Q: The target is V-type ATP synthase subunit F from an Acholeplasmataceae bacterium, with this sequence: MKAIYALGNSKTVFLFQSIGIEAFLVTNEKAFNEKLKELTNAKIIIVAETLAPFLSDSQKYEKETYPIILFLPMEGKESGLGLEQLKKDVEKAIGIALLR

The starting binder is a nanobody: QVQLVESGGGSVQAGGSLRLSCAASGTTSSLRIVGWFRQAPGKEREGVAALLIRLGIPYYADSVKGRFTVSLDNAKNTVYLQMNSLKPEDTALYYCAAGNFVPGPFLSERFYDYWGQGTQVTVSA

Structure prediction before any mutation:
């Protein structure tokens, strides 16, 4: 069972499953915050950057316990979300989260 | 590699205003967040304001909300912190910082990769 999850607002989030990260599609603020609450055992949650406005209380996560939430661009012009770039971005995010 | 250089610090009386600048150079296209942090003597460094670069969304610490404004000039690769209604409690060394990922707690300094050397702001009563 993995403790790392991905949330996105388009089907591109499912590319994370190709590297073993369980992914969820959430398309509105209510669904986003409800899914976050469901993932109580998560250590790292990778979130599409476009969902940042939906985080209703970002200061709640400042206590530095899990989950560590990191936003990553998943769409748009920088979507070079080929498998190789996705893997690099995820490894960097995990390294940042675990070292800090 | 990204280099950040702050400027605009100085001394001002309470109630006054200052505008800090942070010029970014290097491989800035990889940056996703920029923020301002400050450290007063004898205290831990704290987050002041952040700007999500792609979305243009600012976030502020409660202690500065309504008084400080963060903004970005893309043409100059420069981030600004407009500080109005300054109080003696705002006296601190102010740092510009930037990161390649946006952290969930937007003002959590441990997720920022690049840091300037700081610019001093002193607010006298």
């Amino acid at each position: 069972m993995k403790a790392i999850y991905a949330l996105g607002n388009s089907k591109t989030v499912f590319l994370f499953q190709s590297i073993g990260i369980e992914a969820f599609l959430v398309t509105n603020e209510k669904a986003f915050n409800e899914k976050l609450k469901e993932l109580t055992n998560a250590k790292i949650i990778i979130v599409a950057e476009t969902l940042a406005p939906f985080l209703s209380d970002s200061q709640k996560y400042e206590k530095e316990t899990y989950p560590i939430i990191l936003f990553l661009p998943m769409e748009g012009k920088e979507s070079g979300l080929g498998l190789e770039q996705l893997k690099k971005d995820v490894e960097k995010a995990i390294g940042i989260a675990l070292l800090r | 590699q990204v280099q950040l250089v702050e400027s605009g610090g100085g001394s001002v009386q309470a109630g006054g205003s200052l505008r800090l600048s942070c010029a970014a150079s290097g491989t800035t296209s990889s940056l996703r967040i920029v923020g301002w942090f400050r450290q007063a003597p004898g205290k831990e460094r704290e987050g002041v304001a952040a700007l999500l670069i792609r979305l243009g969304i600012p976030y502020y610490a409660d202690s500065v909300k309504g008084r400080f404004t963060v903004s970005l000039d893309n043409a100059k690769n420069t981030v600004y912190l407009q500080m109005n209604s300054l109080k003696p409690e705002d006296t601190a060394l102010y740092y510009c910082a930037a990161g390649n990922f946006v952290p969930g707690p937007f003002l959590s300094e441990r997720f920022y990769d690049y840091w300037g050397q700081g610019t001093q702001v002193t607010v006298s009563a």

How does it sit on the target?

A: The structures and binding effects here are a computer model's presumably sensible guesses, not measurements. Numbering runs sequentially along each chain, without an antibody scheme.

The binder's CDR3 loop supplies most of the interface. Its Val102 and Gly104 form backbone hydrogen bonds with target Phe71 and Ile69, while its Phe101, Phe106 and Phe111 cover largely hydrophobic patches. Binder Arg110 and Asp113 hold the target's terminal Arg100. In CDR2, Arg54 forms salt bridges with target Glu49 and Glu78.

Q: What happens with glutamate in place of Arg110, in CDR3?

A: Predicted binding is reduced. Arg110 lies against target Glu64 and Arg100 and hydrogen-bonds with the latter. The variant has no reliable pose, so repulsion from Glu64 is only a possible explanation. The starting design remains the current lead.

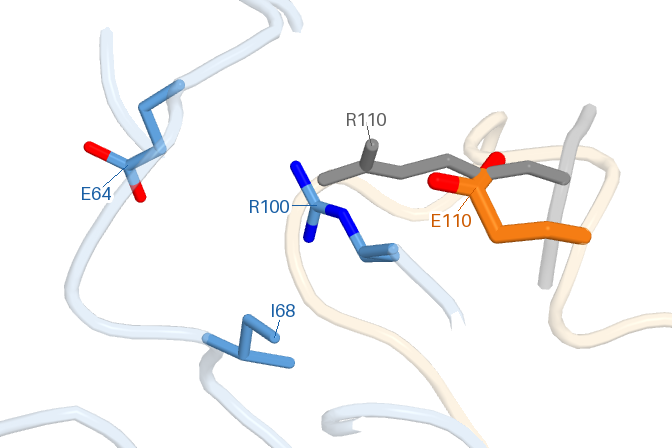
Glutamate in place of Arg110 near target Glu64 and Arg100, with the old side chain gray, the new one orange and target residues blue. Throughout, dashed lines are the polar contacts of just the one model drawn; the text follows the consensus of the predictions, so the two can differ.

Q: And isoleucine in place of Arg54, in CDR2?

A: The modelled interaction gets weaker, and the swap is dropped. Isoleucine cannot make arginine's salt bridges with target Glu49 and Glu78, but with the variant's placement uncertain, it is unclear whether charge or shape is responsible.

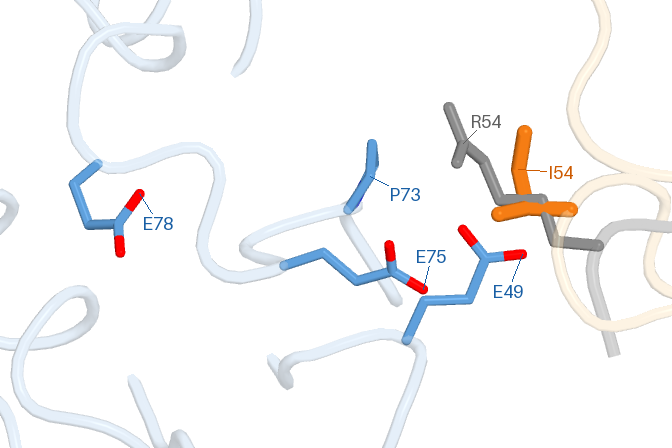
Isoleucine in place of Arg54, with target Glu49, Pro73 and Glu78.

Q: What about two CDR3 swaps together, tyrosine in place of Phe101 and alanine in place of Ser108?

A: This step is predicted to be helpful, and both swaps enter the current lead. Tyr101 keeps contact with target Leu72 and Lys92 but leaves Ala93 and Ile96, while Ala108 gives up serine's hydrogen bond to target Glu64. These contacts do not explain the gain, and neither swap can be credited alone.

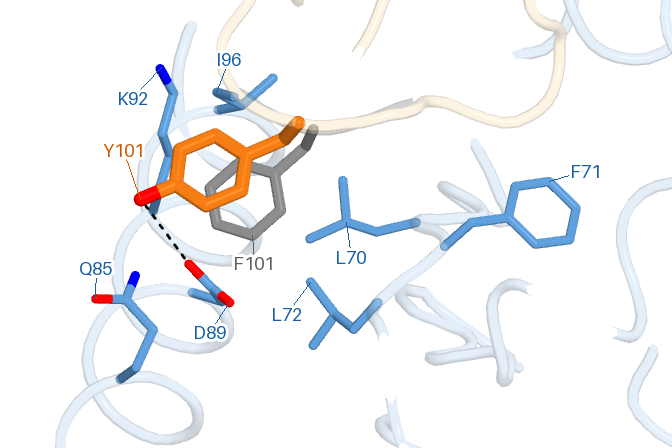
Tyrosine in place of Phe101, with target Leu72, Asp89, Lys92 and Ile96.

Q: How does it fare with asparagine in place of both Tyr59 in CDR2 and Phe106 in CDR3?

A: Predicted binding is greatly reduced, so neither is kept. Tyr59 has no stable target contact at this stage, whereas Phe106 rests on target Ala52, Leu55 and Phe71. Losing that hydrophobic cover is the likelier cause, though the swaps come together and the variant cannot be placed with confidence.

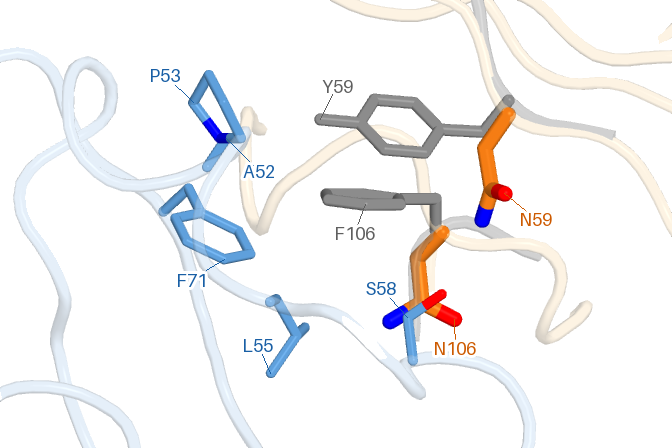
Asparagine in place of Tyr59 and Phe106, overlaid on the earlier pose, with target Ala52, Leu55 and Phe71.

Q: What does valine in place of Phe111 do in CDR3?

A: It makes the modelled interaction much weaker and is discarded. The ring sits against target Ile68 and Leu70. Valine is also hydrophobic but probably too short to fill that space, although no dependable pose confirms this.

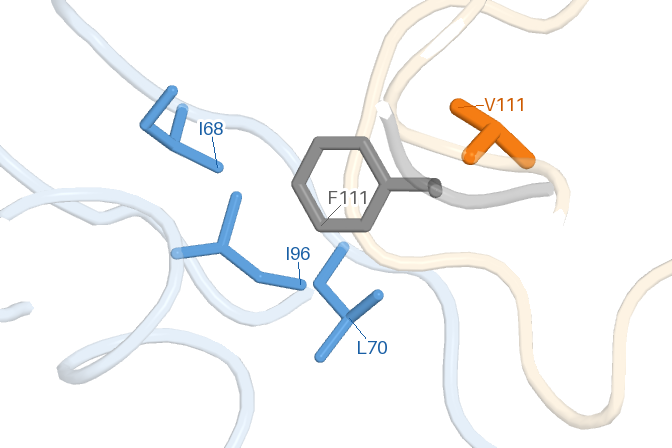
Valine in place of Phe111, overlaid on the earlier pose, with target Ile68, Leu70 and Ile96.

Q: And alanine in place of Val102, in the same loop?

A: That is predicted to be very harmful, so valine stays. Val102 meets target Phe71 through both a backbone hydrogen bond and side-chain packing. The variant's pose is unresolved, but alanine could make the same bond, which suggests that valine's side chain supports the pairing.

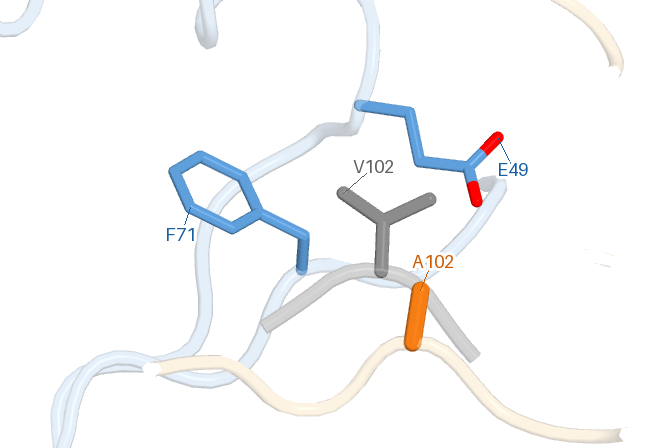
Alanine in place of Val102, with target Glu49 and Phe71.

Q: Next door, what comes of tyrosine in place of Pro103?

A: Predicted binding is greatly improved, making this the current lead. Proline only grazes target Ile69, Leu70 and Phe71. Tyrosine lies against target Ile68, Leu70 and Ala97 and hydrogen-bonds to the backbone of Ala93, apparently filling an underused hydrophobic patch. Elsewhere, binder Leu55, Tyr59 and Arg110 gain contacts with target Thr50, Ala52 and Glu62, respectively.

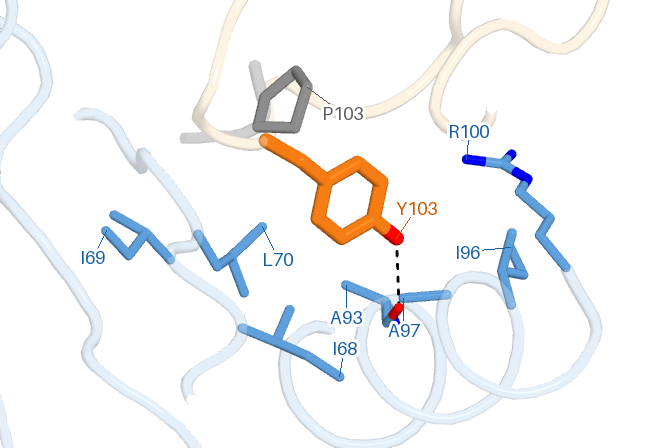
Tyrosine in place of Pro103, with target Ile68, Leu70, Ala93 and Ala97.

Q: What about leucine in place of Arg54 in CDR2, with glutamine in place of Asp113 in CDR3?

A: Predicted binding is essentially unchanged, and the pair is not adopted. Leu54 keeps target Pro73 but loses Glu49. Gln113 gives up the salt bridge to target Arg100 and merely brushes Ile96. Binder Tyr59 also leaves target Ala52, and binder Phe111 loses a hydrogen bond to Arg100. Neither replaced charge appears essential in this design.

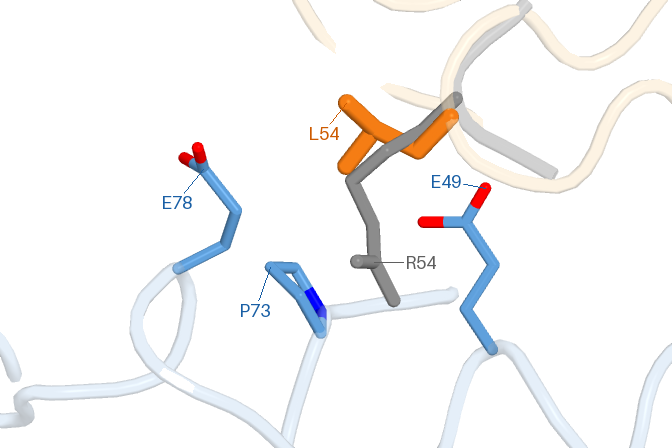
Leucine in place of Arg54, with target Glu49, Pro73 and Glu78.

Q: And glycine in place of Asp113, alone?

A: It is predicted to be harmless but brings no gain, so aspartate stays. The salt bridge to target Arg100 disappears again. Other contacts rearrange, with losses at target Ala52 and Glu62 and gains at Lys60 and Tyr61. Either the bridge contributes little or the new contacts compensate.

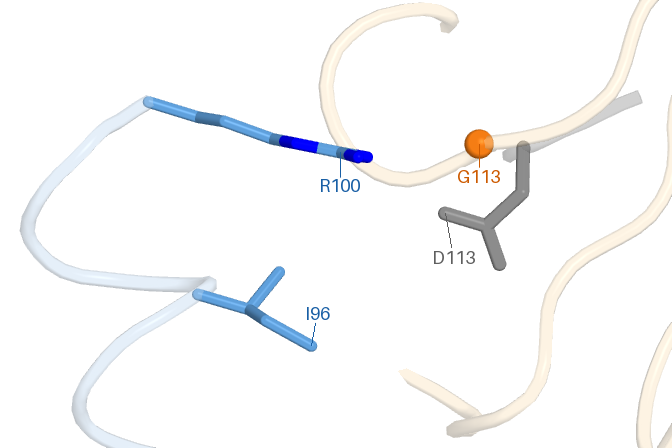
Glycine in place of Asp113, with target Ile96 and Arg100.

Q: What happens with tyrosine in place of Gly104, in CDR3?

A: The modelled interaction is about as strong as before, and the current lead stands. Tyrosine preserves the backbone bond to target Ile69, adds packing against Leu55, Ser58, Tyr61 and Ile69, and hydrogen-bonds to the backbones of Asp57 and Ser58. However, binder Phe106 loses target Ala52. The cost of accommodating the ring may cancel its added contacts.

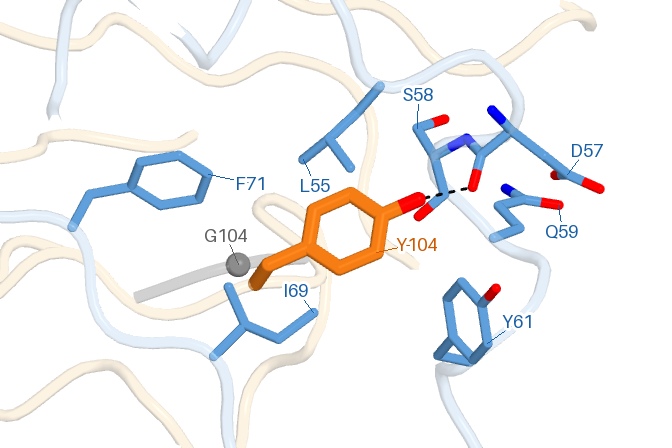
Tyrosine in place of Gly104, with target Leu55, Asp57, Ser58, Tyr61 and Ile69.

Q: Further along CDR3, how about phenylalanine in place of Leu107?

A: The modelled interaction gets stronger, and the swap is carried forward. Leucine has no lasting contact, while phenylalanine reaches target Tyr61, so aromatic packing plausibly helps. The effect may also be indirect: the binder gains contacts with target Lys60, Lys63 and Ile96 while losing those with Ala52.

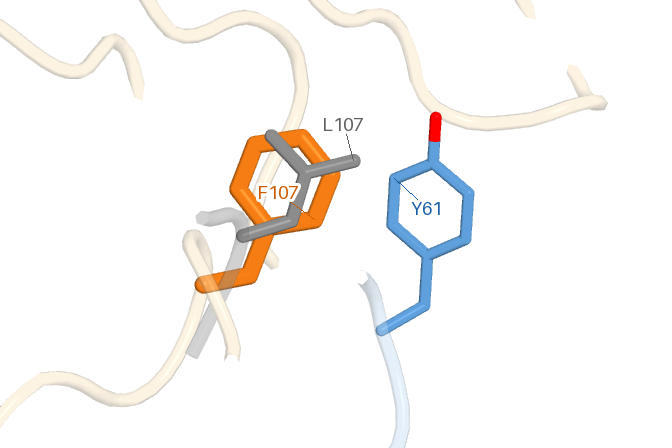
Phenylalanine in place of Leu107, with target Tyr61.

Q: What does glutamate in place of Tyr103 do?

A: It is predicted to be harmful, so tyrosine is retained. Glutamate forms a salt bridge with target Arg100 and touches Ile68 and Leu70, but loses tyrosine's contacts with Ala93, Ile96 and Ala97. The pose shifts, and binder Tyr101 leaves target Lys92. A charge pair seems a poor substitute for a ring on this hydrophobic surface.

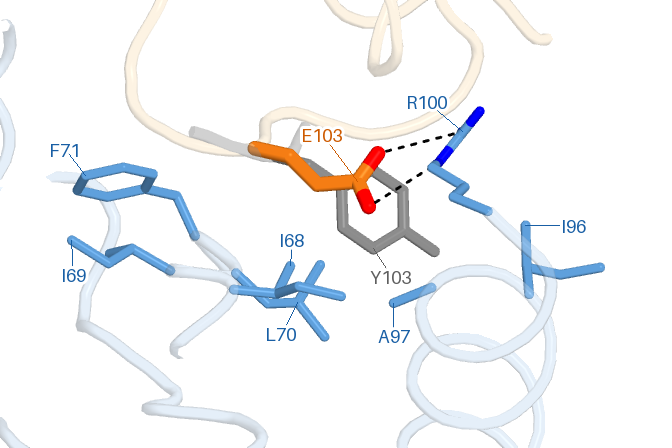
Glutamate in place of Tyr103, with target Ile68, Leu70, Ile96 and Arg100.

Q: And alanine in place of Gly104?

A: Predicted binding is improved, and alanine joins the current lead. The backbone bond to target Ile69 survives, and the new methyl group nestles against Tyr61 and Ile69. Nearby contacts adjust, with binder Phe106 gaining target Leu55 and binder Pro105 leaving target Tyr61 and Lys63. A methyl may fill a small gap and steady the loop without needing the room that tyrosine does.

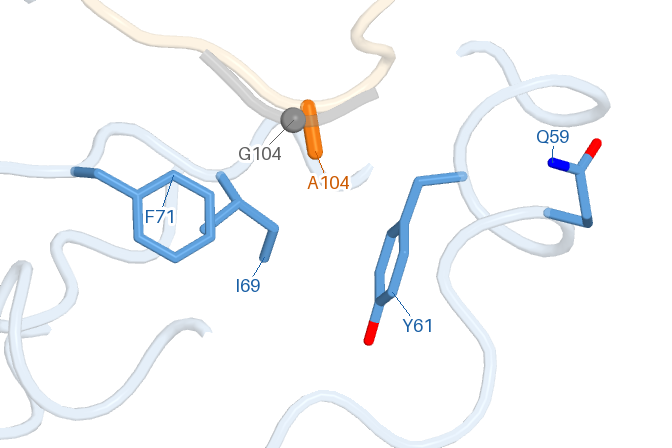
Alanine in place of Gly104, with target Tyr61, Ile69 and Phe71.

Q: How does leucine in place of Val102 fare?

A: The modelled interaction gets weaker, and valine remains. Both residues touch target Phe71 and bond to its backbone, so the contacts do not explain the difference. Since alanine also does poorly, valine's size and beta branching, which suits an extended backbone, may both matter.

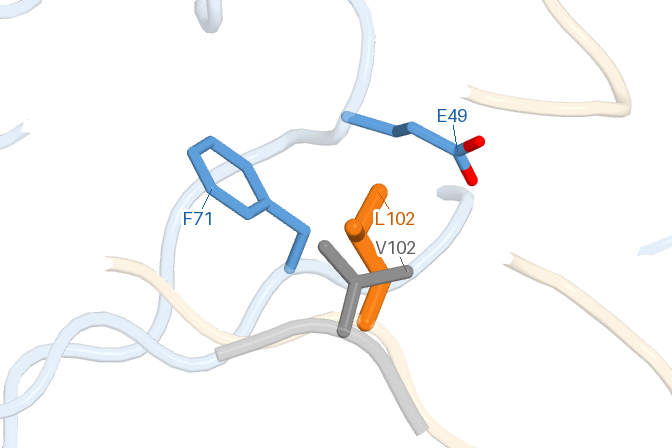
Leucine in place of Val102, with target Glu49 and Phe71.

Q: What about phenylalanine in place of Tyr103?

A: This step leaves predicted binding about the same, so tyrosine stays. Phenylalanine covers the same target Ile68, Leu70, Ile96 and Ala97, and touches Ala93 without hydrogen-bonding to it. That points to the ring, more than the hydroxyl, as the useful part.

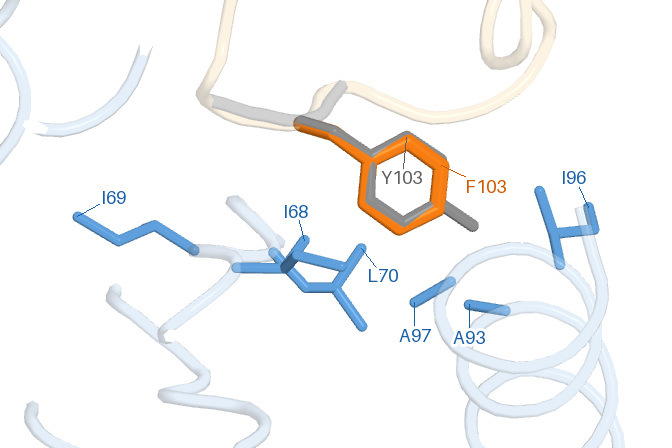
Phenylalanine in place of Tyr103, with target Ile68, Leu70, Ala93, Ile96 and Ala97.

Q: And phenylalanine in place of Tyr101, restoring the starting residue?

A: The reversal is predicted to be harmless, with no gain, and the current lead keeps tyrosine. Either ring rests against target Lys92, Ala93 and Ile96, on a helix. This hydroxyl also looks dispensable, at least in the present design.

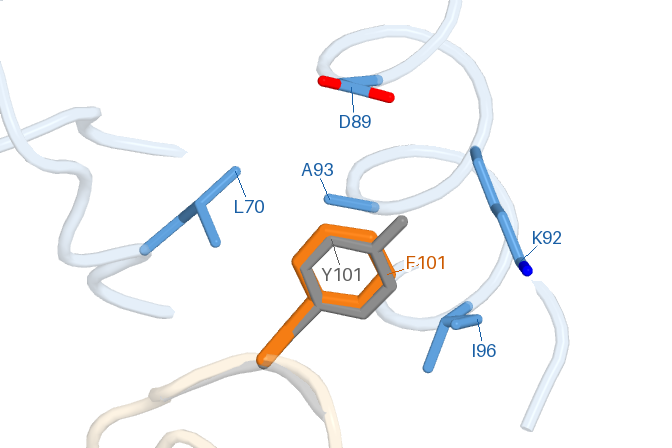
Phenylalanine in place of Tyr101, with target Lys92, Ala93 and Ile96.

Q: What follows from serine in place of Ala104 together with leucine in place of Phe107?

A: Predicted binding is sharply reduced, and both are rejected. Ser104 keeps its bond and packing with target Ile69 but loses Tyr61. Leu107 loses the packing and backbone hydrogen bond that Phe107 now makes with target Glu62. Other binder residues lose contacts with target Thr50, Ser58 and Ile96. The interface seems to loosen broadly, but each swap's share is unknown.

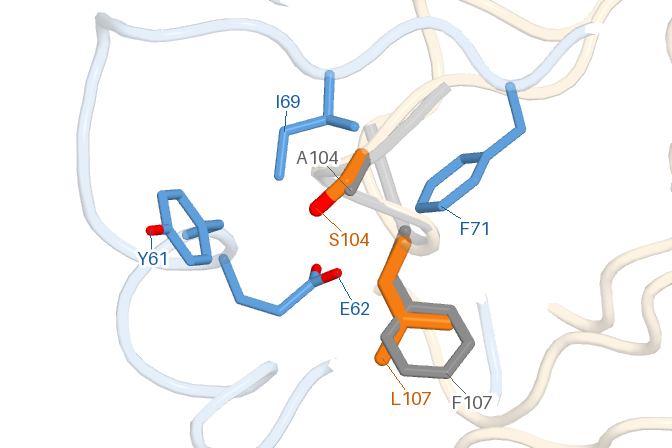
Serine in place of Ala104 and leucine in place of Phe107, with target Tyr61, Glu62 and Ile69.

Q: What about arginine in place of the binder's Leu55 in CDR2, with methionine in place of Phe111 in CDR3?

A: Together they weaken the modelled interaction, so neither is kept. Arg55 touches target Glu49 and Thr50, as leucine does. Met111 keeps target Ala97 and gains Arg100 but loses Ile68 and Ile96, and binder Phe106 loses its hold on target Ser58 and Glu62. Poorer hydrophobic cover at 111 would fit the valine result there, though this step does not isolate it.

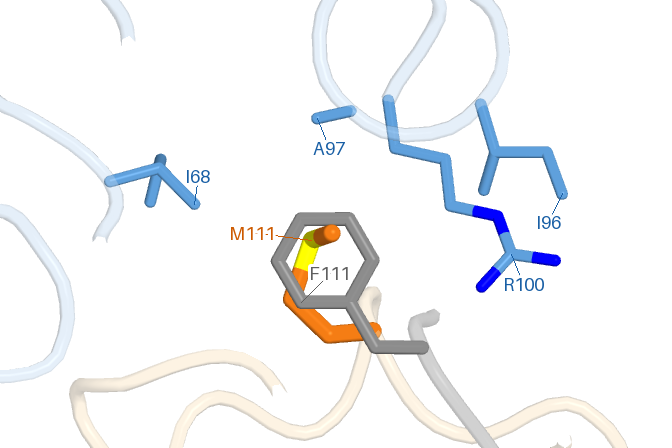
Methionine in place of Phe111, with target Ile68, Ile96, Ala97 and Arg100.

Q: Which design comes out best overall?

A: The one carrying Tyr101, Tyr103, Ala104, Phe107 and Ala108. Its predicted binding is greatly improved over the start, and its interface is modelled with confidence.

Its sequence is: QVQLVESGGGSVQAGGSLRLSCAASGTTSSLRIVGWFRQAPGKEREGVAALLIRLGIPYYADSVKGRFTVSLDNAKNTVYLQMNSLKPEDTALYYCAAGNYVYAPFFAERFYDYWGQGTQVTVSA

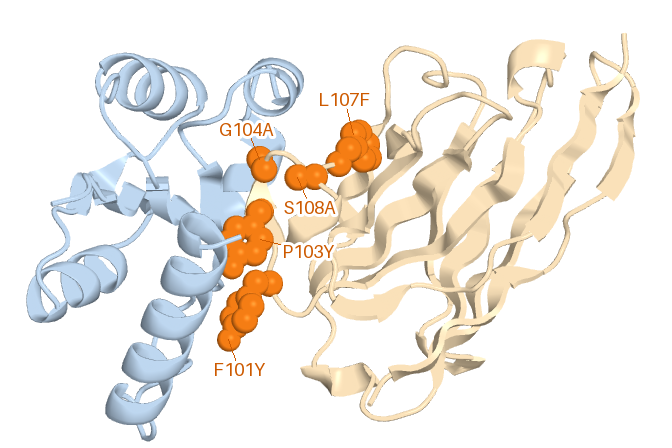
The whole final complex, with the target pale blue, the binder pale orange and side chains that differ from the start as orange spheres.

Q: So what does this target want from a binder?

A: The predictions favor a CDR3 that pairs its backbone with the target strand at Ile69 and Phe71 and surrounds that pairing with hydrophobic side chains. On the binder, that means valine at 102, an aromatic ring at 103 and a small alanine at 104. Phenylalanine is favored at 107 and 111, and probably at 106, while either tyrosine or phenylalanine serves at 101.

Charge matters less consistently: arginine is preferred to glutamate at binder position 110, but the salt bridge from 113 appears optional. Position 54 tolerates leucine in a paired swap, although isoleucine is predicted to harm the starting design.

The predictions argue against shrinking or enlarging the binder's Val102, putting glutamate at 103, or trading its interface rings for smaller or polar side chains. They reward a close hydrophobic fit more reliably than extra hydrogen bonds or salt bridges.